Redesigning a minibinder for Arabidopsis GNAT10

The starting design is a helical minibinder of 86 residues, set against the chloroplastic GCN5-related N-acetyltransferase 10 (GNAT10) of Arabidopsis thaliana.

Target: CASTESLTSLTQNNAAEIELKYLVSQHGWDVRRLNRDDEDEIRRVSLVQAEAFHIPLALFDDFFFMFFQAEVLSALLYKLKNSPPDRYACLVAEQTSETETLSSSSVVGVVDVTAQTESSVLRYFPGVEEYLYVSGLAVSKSQRRKKMASTLLKACDVLCYLWGFKLLALRAYEDDAAARNLYSNAGYSVVETDPLWTSTWIGRKRRVLMSKRFS

Starting binder: DPEARELAWEALELMKEGEFEEALEILDEAIKINPENAKAYLRKGLVLALMGRHDEAVRAFERAVEVAPTDPLAKLALEIAKEALE

Computed backbone of the complex, before any changes:
């Protein structure tokens, strides 16, 4: 990691200030780390995460959604409590304010970044001992969802640089062309597709492993 | 049991990431290790219900009630899942 005068390196001189400083600001979106001392923000983030994967199907959906959100909140709290701050970050996106009053924690997008050493990834990258895994990209409905998601992904690049990693990795479902295009435009390249048979009557969708290297 | 705790957190992470099929696989592994794990049955039923697989969700919640008969969440989840199936 270089101690350069990049915009983000100036915001990393104080751990408390890091939680208050934006990693990336572009396209009307500001991205920063989740404030782990803000209980309302943590609950808002868990709601955004839960909503991203919720497909309402029937009567009584409210009960199962609340149950699911409680489990998501538990997972988020566990990761925040048990992860070193330079090996896990929950990144949050909010709309750039034109005023000095930043009264709302109007978090509308999130992504997780976790340092990993899984052999299912590392086998394709000789000489790499660990990487940053991007997961849980979730954006609320908005006319600018693609721009918000790209800004979140740019913030992952910034963290990769700041934490001294050389590799970012993620998985997308093969049949999710919008997601794959988003990641490709962000500089990710396909490494491996899950075997074709995993998308059969066994019921498992095929995934594409994608990566982005830094020199 | 350290192995059971690791599987529980792996399943929760997969659920948080929307990887429901993979979460079910991990939960089934947890149940195989400890068939009296009420929480694993509850989470399995939840994931199945969210996927719209209501008959399977009912069966998972029934197992949760069998292994934890005094758990009000298990009983409520079973009642609600049965109504969704009807």
């Amino acid at each position: 990691c270089a101690s350069t005068e990049s915009l983000t390196s100036l915001t990393q001189n104080n751990a408390a200030e890091i939680e208050l400083k934006y990693l990336v600001s572009q396209h009307g979106w500001d991205v920063r780390r989740l404030n782990r001392d803000d209980e309302d923000e943590i609950r808002r983030v868990s709601l955004v995460q839960a909503e991203a994967f919720h497909i309402p199907l029937a009567l009584f959906d409210d009960f199962f959604f609340m149950f699911f959100q409680a489990e998501v909140l538990s997972a988020l709290l566990y990761k925040l409590k048990n992860s070193p701050p330079d090996r896990y970050a929950c990144l949050v996106a909010e709309q750039t304010s034109e005023t000095e009053t930043l009264s709302s924690s109007s978090v509308v997008g999130v992504v997780d970044v976790t340092a990993q050493t899984e052999s299912s990834v590392l086998r394709y990258f000789p000489g790499v001992e660990e990487y940053l895994y991007v997961s849980g990209l979730a954006v609320s409905k908005s006319q600018r969802r693609k721009k918000m998601a790209s800004t979140l992904l740019k913030a992952c690049d910034v963290l990769c640089y700041l934490w001294g990693f050389k590799l970012l990795a993620l998985r997308a479902y093969e049949d999710d062309a919008a997601a794959r295009n988003l990641y490709s435009n962000a500089g990710y390249s396909v490494v491996e597709t899950d075997p074709l048979w995993t998308s059969t009557w066994i019921g498992r969708k095929r995934r594409v492993l994608m990566s982005k290297r830094f020199s | 049991d350290p192995e059971a705790r690791e599987l529980a957190w792996e399943a929760l992470e997969l659920m948080k990431e929307g990887e429901f099929e993979e979460a079910l696989e991990i939960l089934d592994e947890a149940i195989k290790i400890n068939p009296e794990n009420a929480k694993a049955y509850l989470r399995k039923g939840l994931v199945l219900a969210l996927m719209g697989r209501h008959d399977e969700a009912v069966r998972a919640f029934e197992r949760a009630v069998e292994v934890a008969p005094t758990d009000p969440l298990a009983k409520l989840a079973l009642e609600i899942a049965k109504e969704a199936l009807e």

All structures and mutation effects here are inferred from computation, not measured.

The binder's last three helices cover a greasy patch formed by target F60, F63, F64, F67 and F68. Its first helix lies along target E71 to K79, with binder K16 reaching target D112 and binder E17 reaching target S135. Glutamates on its second helix pair with target R204. Each mutant is built on, and compared with, the best design so far, the incumbent.

Is binding preserved in the M15K+H54L+A81L mutant? Prediction: no, it is greatly reduced. Binder M15 originally rests against target F68 and E71, while binder H54 and A81 make little or no contact. The mutant cannot be placed reliably on the target. A charge beside F68 may be costly, but any of the three mutations could be responsible.

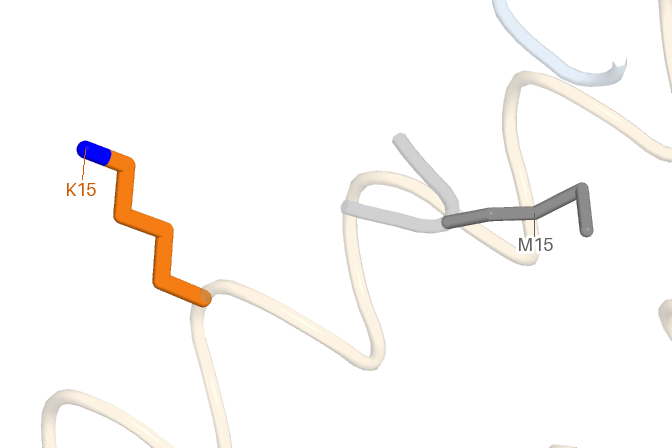
M15K with the old binder laid onto the new pose, the old side chain gray and the new one orange; target residues, blue in other close-ups, are too distant to draw. Only one of the repeated predictions is pictured each time, with dashes for its possible hydrogen bonds; only those that persist from model to model count as bonds in the text.

Is E17Q a favourable change? Prediction: yes, favourable, and it becomes the incumbent. Glutamine keeps the hydrogen bond to target S135 while shedding a negative charge. That plausibly suits a region where binder E13 already sits near the acidic target D112. Binder F20 also gains contact with target F53, although the salt bridge from E13 to target K79 is lost.

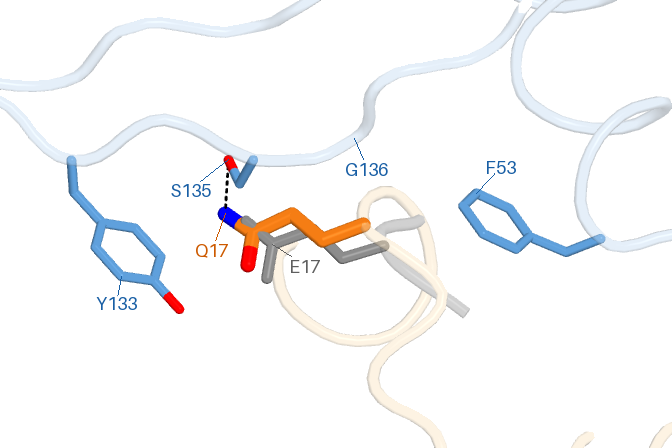
E17Q beside target F53, Y133, S135 and G136.

What does K16S+Q17E+E25A do to binding? Prediction: it weakens binding. Binder K16 lays its long chain against target Q49, V72, A75 and L76 and ends in a salt bridge to D112. Serine retains only V72. Meanwhile E17 puts a like charge near D112, and A25 gives up the salt bridge to target R204, so the blame cannot be assigned to one mutation.

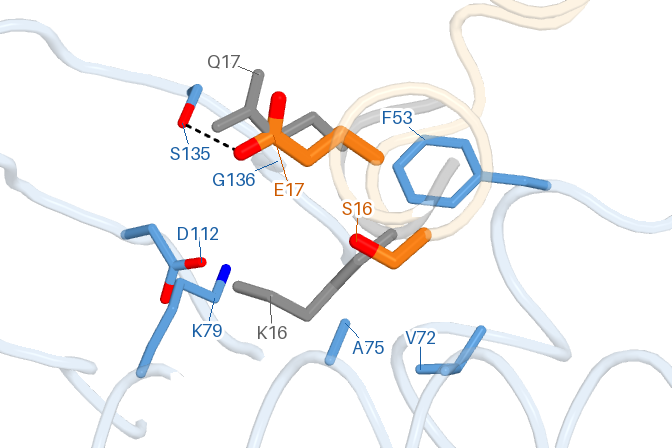
K16S and Q17E with target V72, A75, D112 and S135.

Does binding survive in K16S+Q17L? Prediction: it is reduced. Binder L17 touches target D112, S135 and G136, but its side chain cannot hydrogen bond, and S16 again reaches only V72. Keeping position 17 uncharged is not enough in this pairing.

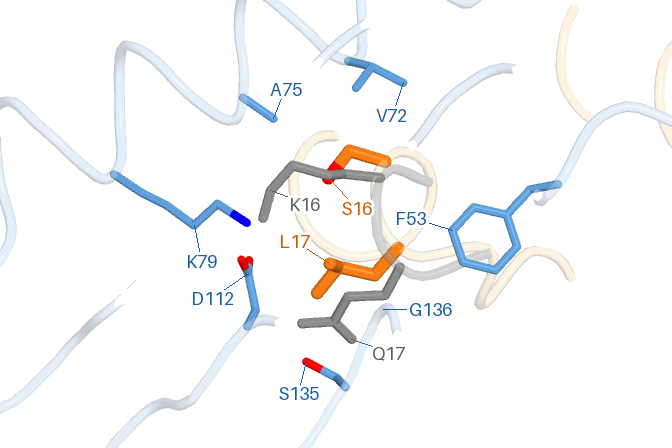
K16S and Q17L with target V72, D112, S135 and G136.

Would K16N+Q17E favour binding? Prediction: no, it is strongly unfavourable. Asparagine only grazes target Q49, F53 and V72, and the salt bridge to D112 disappears. Binder E17 still hydrogen bonds to S135, so that bond alone seems insufficient.

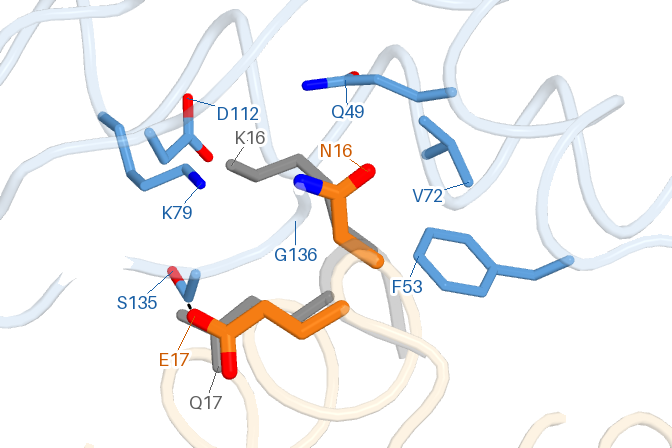
K16N and Q17E near target Q49, F53, V72 and S135.

What is the effect of K16Q+Q17E? Prediction: it weakens binding greatly. Glutamine is longer than asparagine, yet holds only target V72. The binder shifts, its E17 trading S135 for a salt bridge with target R207 and its F20 leaving target F68. A new salt bridge need not mean a better interface.

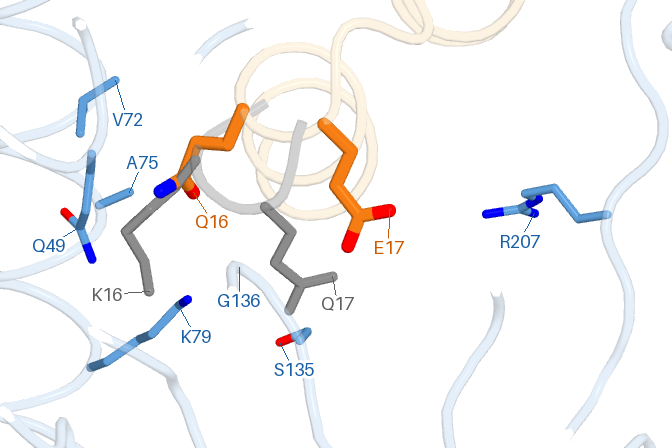
K16Q and Q17E with target V72, S135 and R207.

Is binding preserved in K16S+Q17E+E22W? Prediction: no, it is reduced. S16 again loses most of the lysine's contacts, and E17 sits near target D112. On the binder's second helix, W22 leans on target R204, where glutamate formed salt bridges with both R204 and R207. Its own effect cannot be separated from the others.

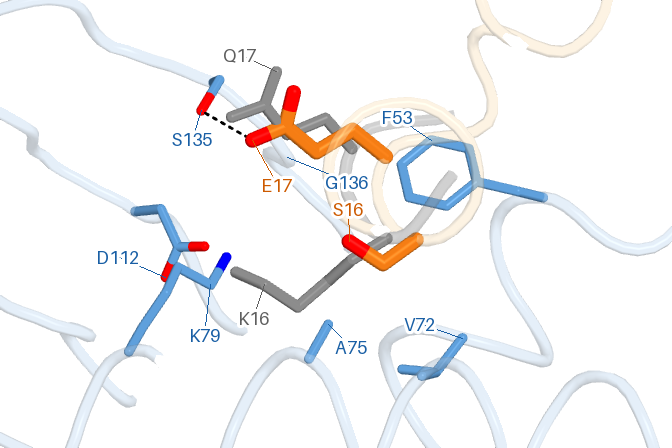
K16S and Q17E among target V72, K79, D112 and S135.

Is M15L+E21W+K39Q a favourable combination? Prediction: yes, favourable, and all three mutations carry forward. Binder E21 offered a hydrogen bond to target Y173, whereas tryptophan spreads its broad ring across Y173, W201, G203 and R204. Binder L24 now meets W201 too. L15 keeps target F68 but loses E71, and position 39 makes no lasting contact before or after. W21 is the likeliest contributor, though it is not tested alone.

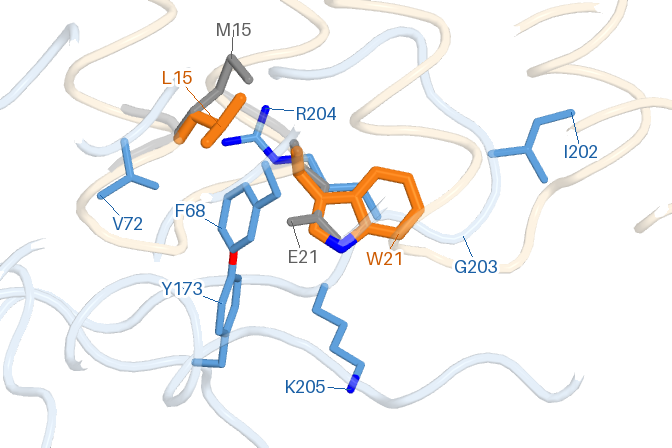
E21W and M15L with target F68, Y173, G203 and R204.

What does Q17E alone do to binding? Prediction: it weakens binding greatly. Glutamine sat against target S135 and G136. With glutamate the binder shifts, and the residue instead engages target R207 and makes a backbone hydrogen bond with Y173. Since the two side chains are nearly the same shape, charge is the probable cause. Q17E may therefore explain part of the earlier losses that included it.

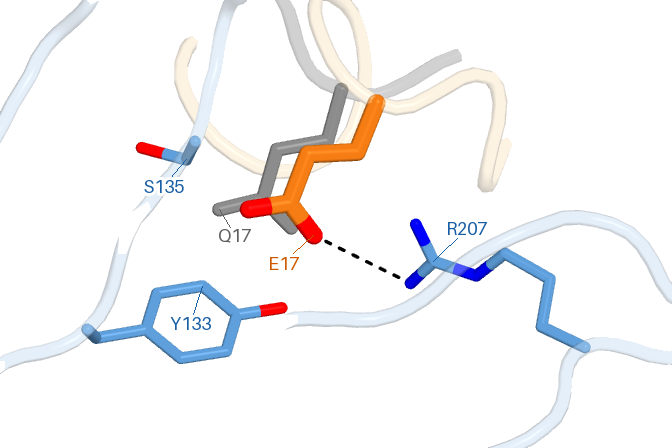
Q17E, with the old binder laid onto the new pose, beside target Y133, S135 and R207.

Is binding preserved with L50M? Prediction: yes, essentially preserved, and the incumbent stays. On the binder's third helix, methionine keeps leucine's contact with target F68 and adds target H54. Binder L15 loosens from F68, which may offset the gain.

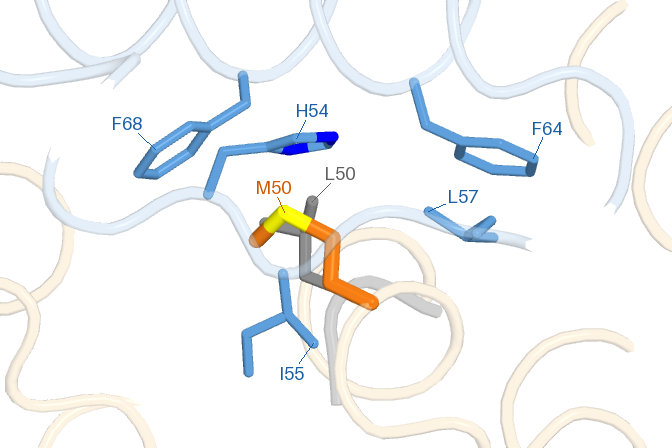
L50M beside target H54, I55, L57, F64 and F68.

Does Q17E+A84L favour binding? Prediction: no, it is unfavourable. On the binder's last helix, L84 reaches target F60, which alanine did not. E17 keeps the hydrogen bond to S135 but brings its charge near target D112. The loss is smaller than with Q17E alone, hinting that the leucine partly compensates.

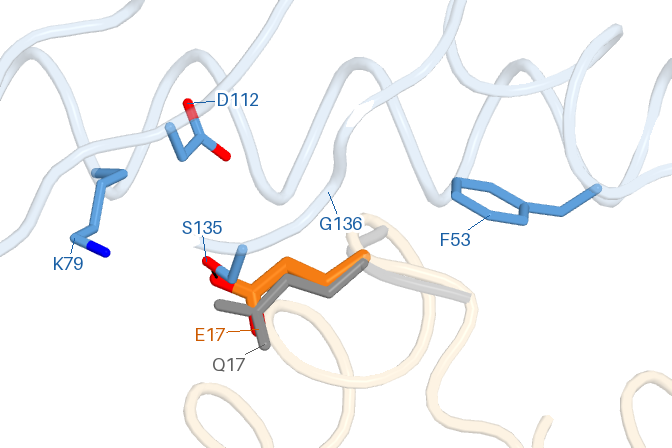
Q17E with target D112, S135 and G136.

What does L50M+L76Y do to binding? Prediction: it strengthens binding slightly, and the pair joins the incumbent. Binder M50 now reaches target H54 and L57 as well as F68, while binder Y76 rests on target F63 just as leucine did. Because L50M alone was neutral, the small gain probably comes from the tyrosine or from the two together.

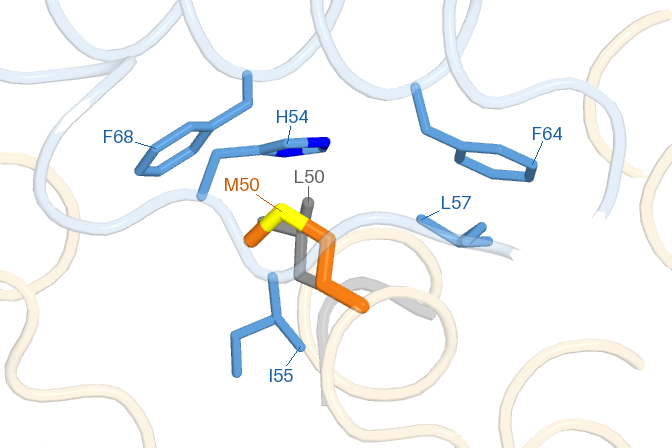
L50M with target H54, L57 and F68.

Is binding preserved in W9F+E83T? Prediction: yes, essentially preserved, though the pair is not adopted. Binder F9 takes over tryptophan's contact with target Y78, and T83 touches target F60 as glutamate did. Smaller side chains appear adequate at both sites.

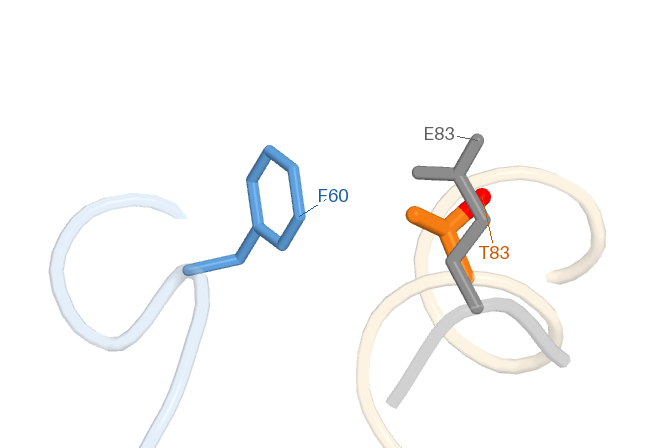
E83T beside target F60.

Is W9T+L15M+K16I a favourable change? Prediction: no, it is strongly unfavourable. Threonine loses target Y78. Isoleucine keeps target Q49 and V72 but drops A75, L76 and the salt bridge to D112, and neighbouring binder Q17 loses its hydrogen bond to S135. M15 fits more closely against target F68, so the other two mutations are the likelier causes.

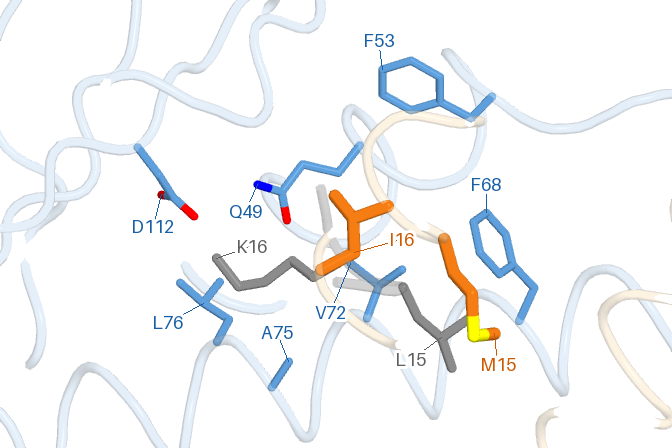
K16I and L15M with target Q49, F68, V72 and D112.

The best design overall carries M15L+E17Q+E21W+K39Q+L50M+L76Y and is predicted to bind far better than the start, with a confidently modelled interface.

Final binder: DPEARELAWEALELLKQGEFWEALEILDEAIKINPENAQAYLRKGLVLAMMGRHDEAVRAFERAVEVAPTDPLAKYALEIAKEALE

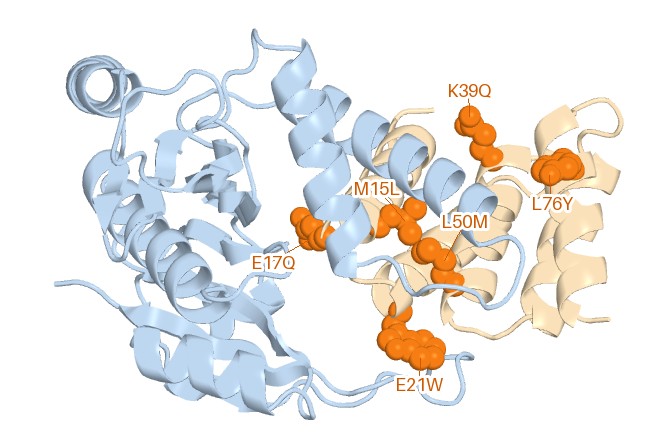
The final complex, with the target pale blue, the binder pale orange and the side chains that differ from the start shown as orange spheres.

For this target, the predictions most clearly favour neutral glutamine over glutamate at binder position 17, beside target S135. They also favour lysine at 16, whose long chain and positive tip suit the approach to target D112. Every mutant replacing it fares worse, although each carries other mutations. Tryptophan at 21, against target Y173 and W201, belongs to a favoured combination, and the best design keeps glutamates at 22 and 25 facing target R204.

The target's phenylalanine patch is covered by the largely hydrophobic binder residues F20, L46, M50, F61, L73, Y76 and I80, and either aromatic ring tried at position 9 maintains contact with target Y78. The predictions argue against a negative charge at 17 and, less certainly, against short or uncharged residues at 16, lysine at 15 and loss of the ring at 9.